# Editing a nanobody against UPF0303 protein EAO77_03395

Target, UPF0303 protein EAO77_03395: MSDSTTGPGTTAGPDSTSGAHLSVAEIEDQERRLTLSRFSNGDAWKLGSLLVEMGHLREAPVAIDIRRGPQQLFHCALPGSSADNDAWIDRKRRVVERYGVSSYLVGARHRAKGTTFEESSRLDPDVYAAHGGSFPLAVEGVGVIGSVTVSGLPQAEDHAMVVEALERFAAHQDGGSGVAGPPS

Starting nanobody, numbered sequentially along its chain: QLQLVESGGGLVQAGGSMRLSCAASGTSDIYIMGWHRQAPGKQRELVARILFDLTRYDDSVKGRFTISRDNTKNTVYLQMNSLKVEDTAVYYCAAVDVSGYYGGSPPPTYWGQGTQVTVSS

In silico complex, binder last:
């Protein structure tokens, strides 16, 4: 038996907060900061390609999905993912669509109150999952227009991967990486 | 349609440094760029690539070569330090057009004409 008998959900450290390494306030800060200036079909390909490259570099067994309203703009299944990840994507995405905030934030808010999403929301757990990995695509002056979702890692890591991709994407979209190349 | 123009190659002594540049002209919707090289009698191989600020290197050049990108000029650079005789090759700039791909890591769509790098002992 080579499994982890202590599982991630019971980790030590700052004690009962180990399963949700970010506080509610920290996740709220992420969502305020990661507002995009625009999001076209071409932007979905760029963000999706970035997530694919990050997944390959990390050998992450994830599936990736980008939606704007009802339209799927990007979907990719990396090696090691399965149809189960697609089902998780849908369940996490529906939380973003319903609440207008990341699926991680919804989960974190319930953990902070000592409740569960399933009990408090009364939503079908086969349809909704308040687990990290789906993040709102928000556009300045418009609001939330869609979602970007990763499934296949522990929930905090799924969430972190999406945030990292959005940070890189947003910096390039605004020309914020206007750093000249190395001195020639 | 899209053209890639390499510059900066030439002759350098082993242990020396050299910087290659690749300017892209035409449609600017190409964002995966990189460098490949082909030594005499060998197949063309990946050296480095960059997507936004995310970089990847062949193991033989890690720690010695650095790829970077000037987003305002559509230009990619390869800084090559601690050069070895075995780095002698024709270096090609490459770009991947990801429009129309769904998943995976597509092969390069566009190639420059190449620039010779010769490292003498």
């Amino acid at each position: 038996m080579s499994d982890s008998t202590t599982g991630p959900g019971t980790t030590a450290g700052p004690d009962s907060t180990s399963g949700a390494h970010l506080s509610v306030a920290e996740i709220e800060d992420q969502e305020r900061r990661l507002t995009l200036s625009r999001f076209s079909n071409g932007d979905a390909w760029k963000l999706g390609s970035l997530l694919v490259e990050m997944g390959h570099l990390r050998e992450a067994p994830v599936a990736i999905d980008i939606r704007r309203g009802p339209q799927q703009l990007f979907h990719c299944a990396l090696p090691g993912s399965s149809a189960d990840n697609d089902a998780w994507i849908d369940r996490k995405r529906r939380v973003v669509e319903r609440y207008g905030v990341s699926s991680y934030l919804v989960g974190a808010r319930h953990r902070a109150k000592g409740t569960t999403f399933e009990e408090s929301s009364r939503l079908d757990p086969d349809v909704y999952a308040a687990h990290g990995g789906s993040f709102p695509l928000a556009v300045e002056g418009v609001g939330v227009i869609g979602s970007v979702t990763v499934s296949g890692l522990p929930q905090a890591e799924d969430h972190a991967m999406v945030v990292e991709a959005l940070e890189r994407f947003a910096a390039h979209q605004d020309g914020g990486s206007g750093v000249a190349g190395p001195p020639s | 349609q899209l053209q890639l123009v390499e510059s900066g190659g030439g002759l350098v002594q082993a242990g020396g440094s050299m910087r290659l540049s690749c300017a892209a002209s035409g449609t600017s919707d190409i964002y995966i760029m990189g460098w490949h090289r082909q030594a005499p009698g060998k197949q063309r191989e990946l050296v480095a690539r960059i997507l936004f600020d995310l970089t990847r290197y062949d193991d033989s050049v890690k720690g010695r070569f650095t790829i970077s990108r000037d987003n305002t000029k559509n230009t990619v650079y390869l800084q090559m330090n601690s050069l070895k005789v075995e780095d002698t090759a024709v270096y090609y700039c490459a770009a991947v057009d990801v429009s129309g791909y769904y998943g995976g890591s597509p092969p390069p769509t566009y190639w420059g004409q190449g620039t010779q790098v010769t490292v003498s002992s």

All structures and outcomes here are computed predictions, untested by experiment.

## Leu51 to Ile

Does changing the binder's Leu51 to Ile raise, lower or preserve binding?

Prediction: It raises modelled binding greatly.

This CDR2 residue still rests against target Leu50 and Glu53 and now reaches Ser49. The binder shifts, bringing its Tyr31 onto target Trp45 and its Val98 onto target Gly42. Isoleucine branches nearer the backbone, which may fit this helix better. The mutant becomes the parent, the design on which further edits are made.

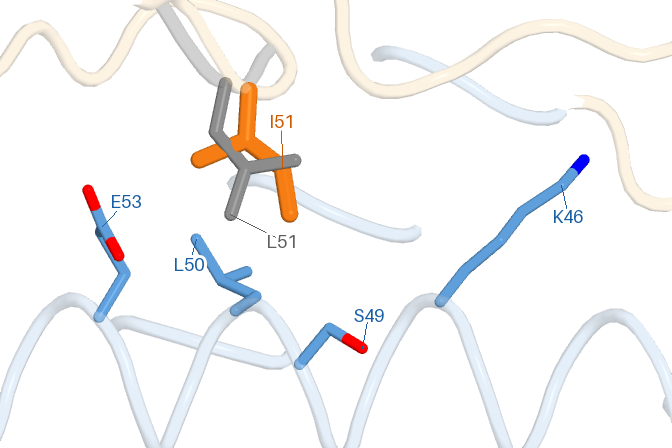
Leu51 to Ile, with the old side chain gray, the new one orange, and target Lys46, Ser49, Leu50 and Glu53 blue. In every panel, a dashed line is a polar contact in that particular model; some don't hold up in repeat predictions, and the text doesn't count them.

## Tyr102 to Arg

Is Tyr102 to Arg harmful or helpful?

Prediction: Helpful, apparently, and the edit is kept.

Either CDR3 residue hydrogen-bonds to target Asn41 through its own backbone. The hydrogen bond to target Trp45 passes from binder Tyr31 to Tyr101, but the contacts offer no clear explanation.

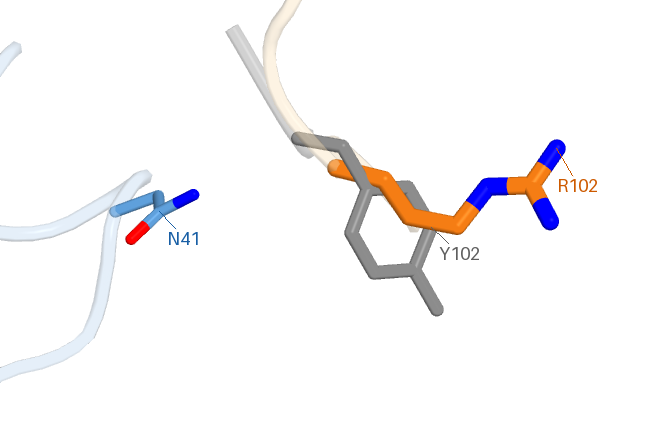
Tyr102 to Arg, beside target Asn41.

## Arg102 to Trp

True or false: Arg102 to Trp would boost affinity.

Prediction: False; computed affinity goes down, so arginine stays.

The backbone hydrogen bond to target Asn41 disappears, and binder Ile51 leaves target Ser49. Since tyrosine also trails arginine, an aromatic ring may be awkward here.

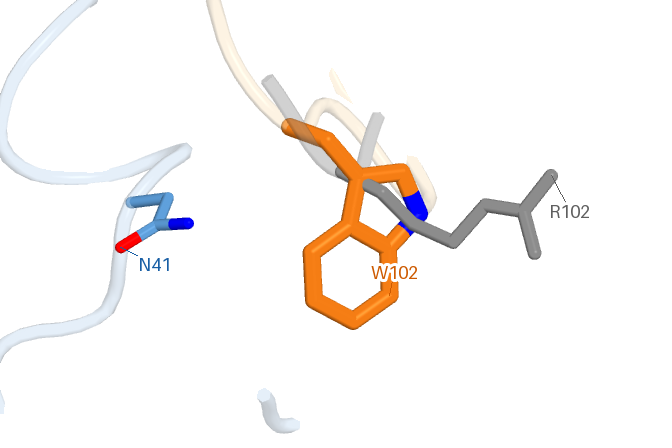
Arg102 to Trp, beside target Asn41.

## Arg49 to His

Does the Arg49 to His mutant retain less affinity than the parent?

Prediction: Yes, it is expected to retain less, and is set aside.

In CDR2, Arg49 forms a salt bridge with target Glu53. Histidine, shorter and mostly neutral, offers a hydrogen bond instead. The missing charge probably outweighs new hydrogen bonds from binder Tyr31 to the target's backbone.

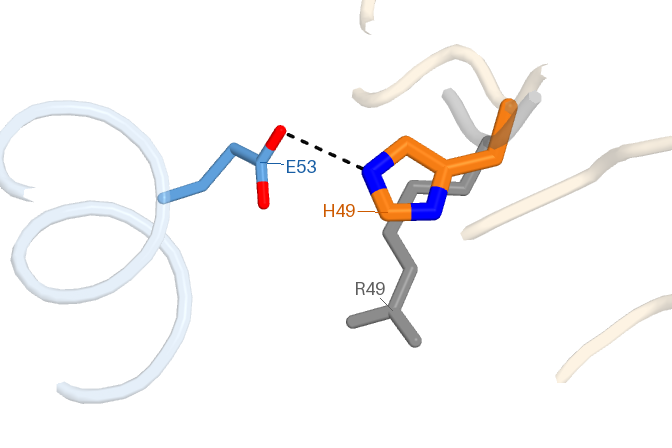
Arg49 to His, beside target Glu53.

## Phe52 to Leu and Val98 to Thr

With Phe52 to Leu and Val98 to Thr together, is binding increased, decreased or unchanged?

Prediction: Increased, and both edits carry forward.

In CDR2, Leu52 keeps target Leu50 and His172, trading Lys46 and Phe169 for Arg168. In CDR3, residue 98 moves from target Gly42 to Trp45 and Lys46. The binder resettles, perhaps fitting more snugly, but neither edit can be credited alone.

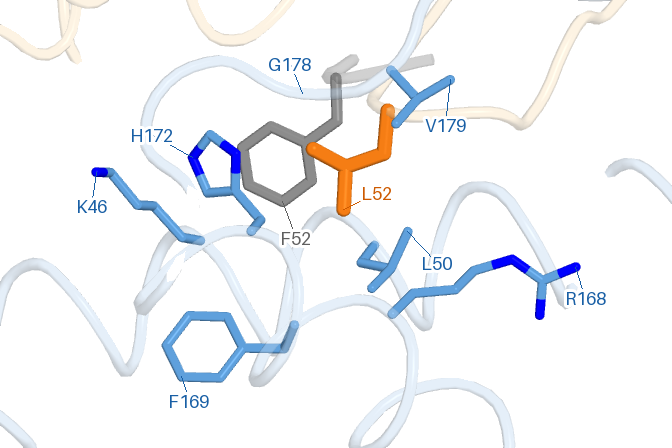
Phe52 to Leu, among target Lys46, Leu50, Arg168, Phe169 and His172.

## Thr98 to Gln

Does the Thr98 to Gln mutant improve binding?

Prediction: No, a regression, so threonine remains.

Glutamine still touches target Trp45 and Lys46, so its contacts do not explain the decline. The binder does move, possibly to accommodate the longer side chain.

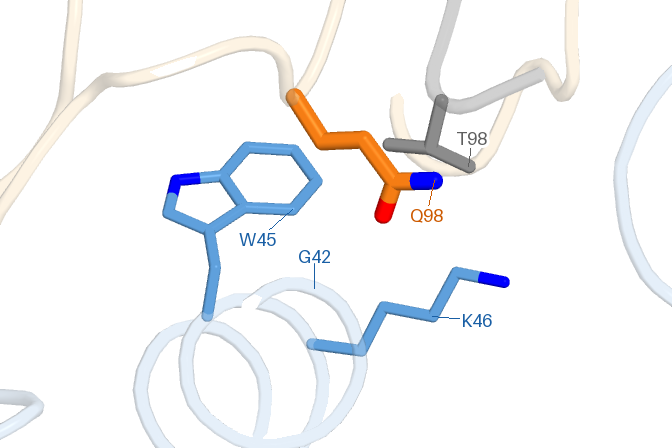
Thr98 to Gln near target Gly42, Trp45 and Lys46, with the old binder laid onto the new pose.

## Arg49 to Tyr

Does Arg49 to Tyr raise, lower or preserve binding?

Prediction: It lowers modelled binding sharply, and the parent stands.

Like histidine, tyrosine replaces the salt bridge to target Glu53 with a hydrogen bond, and binder Ile51 loses target Ser49. Both mutants suggest that position 49 needs a positive charge.

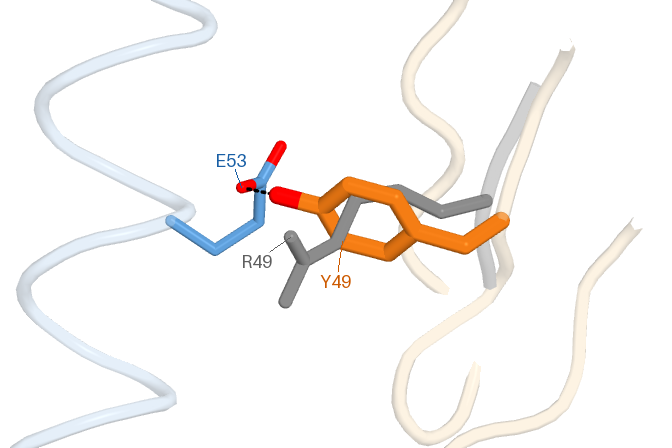
Arg49 to Tyr, beside target Glu53.

## Arg56 to Tyr

Is Arg56 to Tyr harmful or helpful?

Prediction: Harmful, apparently, and the edit is dropped.

The parent's Arg56, in CDR2, lies against target His56 and Leu57 and also forms a salt bridge with Glu53. Tyrosine keeps only Leu57 as the binder shifts. Arginine's reach and charge both seem useful.

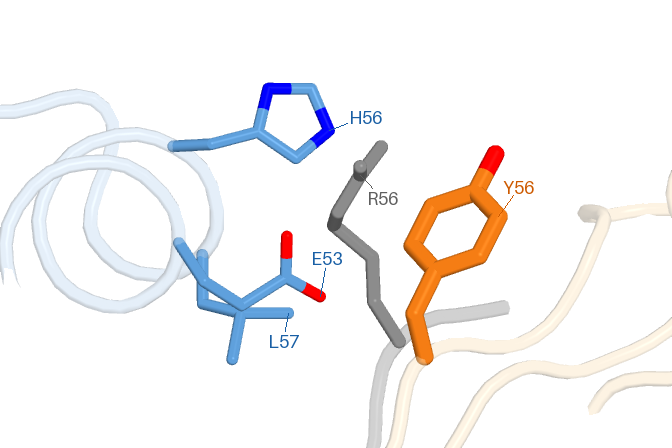
Arg56 to Tyr, near target Glu53, His56 and Leu57.

## Thr55 to Arg and Pro107 to Val

True or false: Thr55 to Arg with Pro107 to Val would boost affinity.

Prediction: False; computed affinity falls, and neither edit is kept.

Residue 55, in CDR2, only grazes target Leu57 before and after. In CDR3, Pro107 rests on target Trp45, whereas valine finds no lasting contact. That loss is a plausible cause, though this mutant cannot separate the edits.

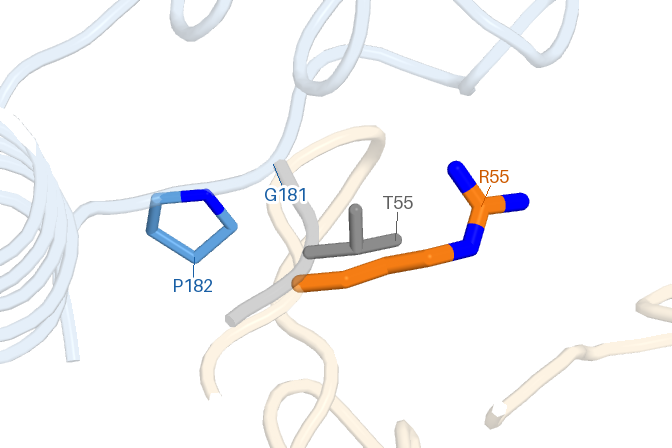
Thr55 to Arg, near target Gly181 and Pro182.

## Pro107 to Val

Does the mutant with only Pro107 to Val retain less affinity than the parent?

Prediction: Yes, it is expected to retain less, so proline stays.

Contact with target Trp45 again vanishes and the binder moves, its Thr98 leaving target Lys46 and its Tyr101 leaving target Gly42. Proline's rigid ring may both cover the tryptophan and shape CDR3.

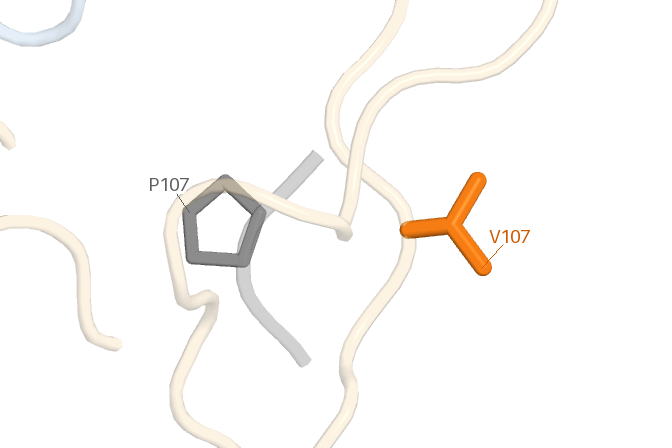
Pro107 to Val, with the old binder laid onto the new pose and no target residue near enough to draw.

## Thr98 to Asp

Is binding increased, decreased or unchanged by Thr98 to Asp?

Prediction: Decreased, and the parent stands.

Aspartate keeps target Trp45 but loses Lys46, despite their opposite charges. The binder shifts, and its Tyr101 and Pro107 come off target Trp45. Given glutamine's result too, this spot seems to prefer something small and uncharged.

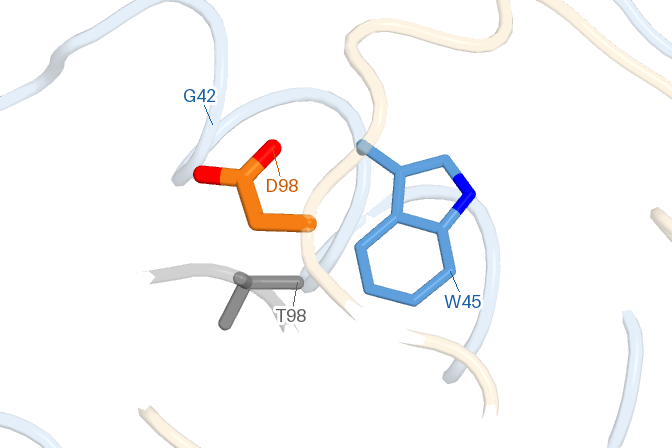
Thr98 to Asp near target Gly42 and Trp45, with the old binder laid onto the new pose.

## Leu54 to Tyr

Does the Leu54 to Tyr mutant represent an improvement in binding?

Prediction: No, a step back, so leucine remains.

In CDR2, Leu54 nestles against target Leu50, Met54, Leu57 and Arg168. Tyrosine keeps these and adds a hydrogen bond to target Glu164. The contacts leave the decline unexplained, though the ring may crowd this patch.

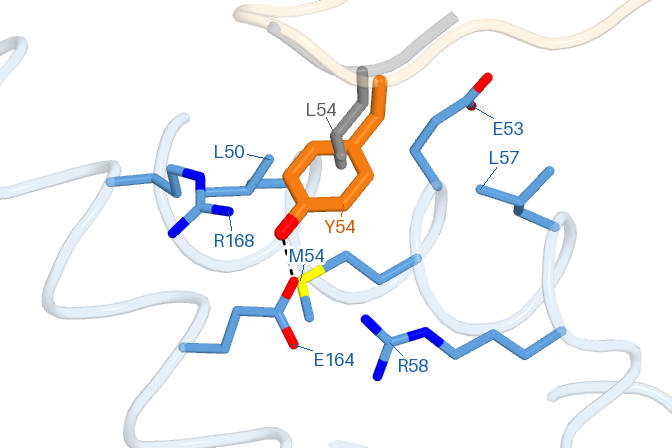
Leu54 to Tyr, among target Leu50, Met54, Leu57, Glu164 and Arg168.

## Ile51 to Arg

Does Ile51 to Arg raise, lower or preserve binding?

Prediction: It lowers modelled binding and is discarded.

Arginine keeps isoleucine's neighbors, adding a hydrogen bond to target Ser49 and a salt bridge to Glu53. However, binder Leu54 loses target Leu50, and binder Thr98 loses target Trp45. Housing a long, charged side chain may cost more than the new bonds return.

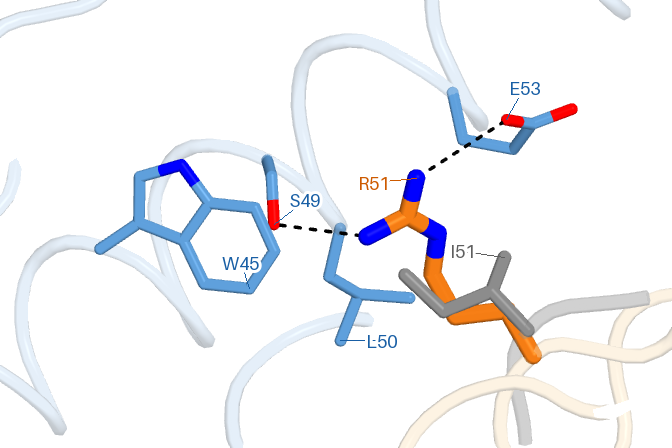
Ile51 to Arg, near target Trp45, Ser49, Leu50 and Glu53.

## Val96 to Tyr and Tyr101 to Val

Is Val96 to Tyr combined with Tyr101 to Val harmful or helpful?

Prediction: Harmful, apparently, and both edits are dropped.

In CDR3, Val96 brushes target Trp45, while Tyr96 has no steady partner. Val101 keeps target Trp45 but loses Gly42, and binder Tyr31 leaves that tryptophan. Thinner packing there may be responsible, but neither edit is isolated.

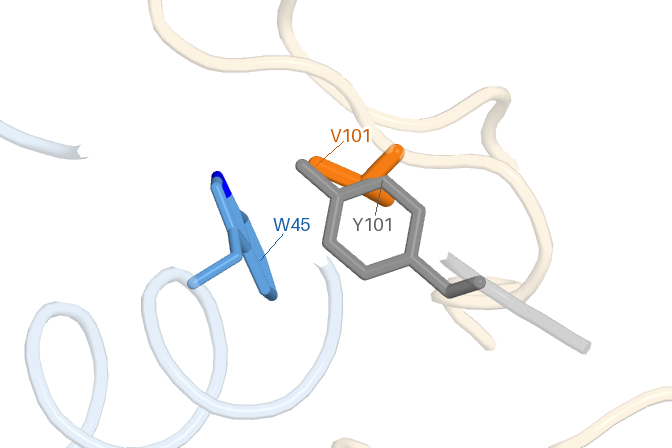
Tyr101 to Val beside target Trp45, with the old binder laid onto the new pose.

## Arg102 to Ser

True or false: Arg102 to Ser would boost affinity.

Prediction: False; computed affinity stays about level, and the parent is retained.

In this parent, Arg102 only skims target Asn41 and Gly42, as does serine. Arginine's earlier gain may therefore owe more to removing a ring than to adding charge.

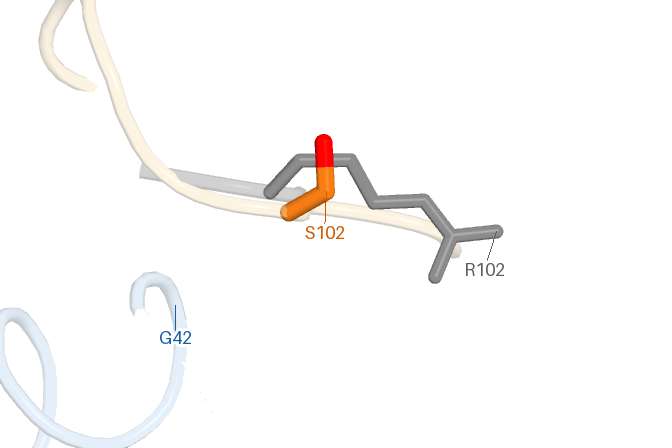
Arg102 to Ser, beside target Gly42.

## Leu54 to Glu

Does the Leu54 to Glu mutant retain less affinity than the parent?

Prediction: Yes, it is expected to retain less, so leucine stays.

Glutamate forms a salt bridge with target Arg168 but gives up Leu50 and Met54 as the binder shifts. Alongside tyrosine's result, this suggests that the greasy patch prefers a medium-sized, nonpolar partner.

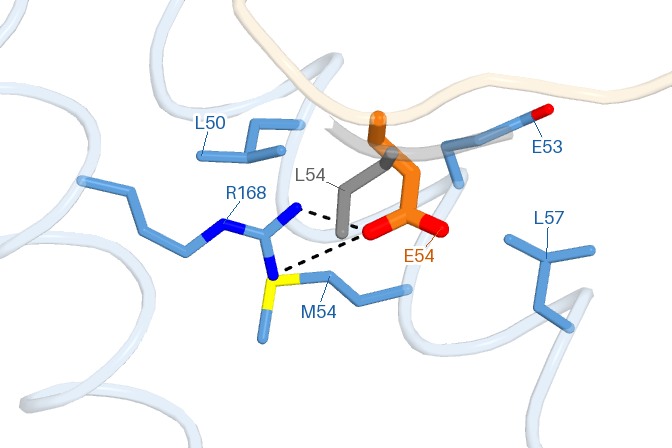
Leu54 to Glu, among target Leu50, Glu53, Met54, Leu57 and Arg168.

## Tyr31 to Gln

Is binding increased, decreased or unchanged by Tyr31 to Gln?

Prediction: Greatly decreased, and tyrosine is kept.

In CDR1, Tyr31 spans target Trp45, Lys46 and His172 and hydrogen-bonds to the Lys46 backbone. Glutamine merely leans on Lys46. The binder moves, its Leu52 losing target Leu50 and Arg168. The broad ring probably anchors it across both helices.

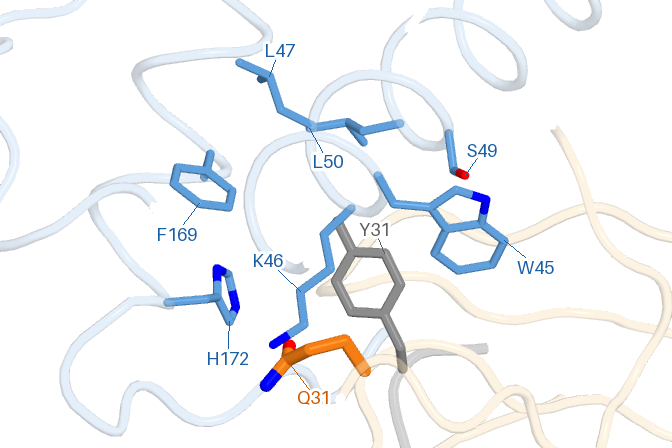
Tyr31 to Gln, among target Trp45, Lys46, Leu50, Phe169 and His172.

## What the target wants

The best design carries Leu51 to Ile, Phe52 to Leu, Val98 to Thr and Tyr102 to Arg, and is predicted to bind far better than the start.

Its sequence: QLQLVESGGGLVQAGGSMRLSCAASGTSDIYIMGWHRQAPGKQRELVARIILDLTRYDDSVKGRFTISRDNTKNTVYLQMNSLKVEDTAVYYCAAVDTSGYRGGSPPPTYWGQGTQVTVSS

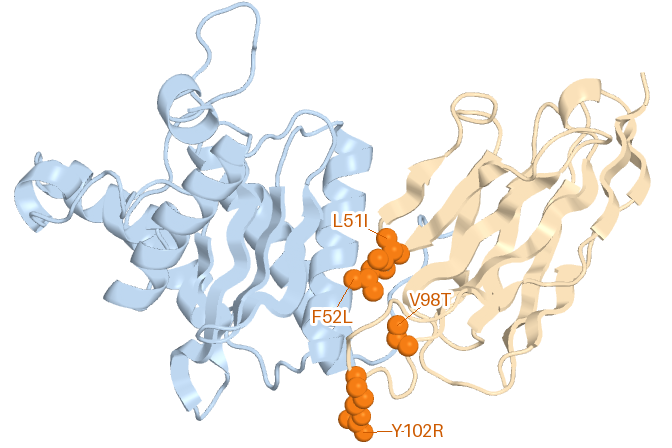
The final complex, with the target pale blue, the binder pale orange and the changed side chains as orange spheres.

The predictions favor aliphatic side chains at binder positions 51, 52 and 54, gathered around target Leu50. Opposite charges border that core: binder Arg49 and Arg56 meet target Glu53, while binder Asp29 and Asp53, never edited, meet target Lys46 and Arg168 respectively. Around target Trp45, they favor the binder's aromatic Tyr31, small neutral Thr98 and rigid Pro107, and possibly Tyr101.

They disfavor removing either arginine facing target Glu53, placing bulk or charge at binder positions 51, 54 or 98, and putting an aromatic ring at 102. In these models, an added hydrogen bond or salt bridge is no substitute for a side chain that fits.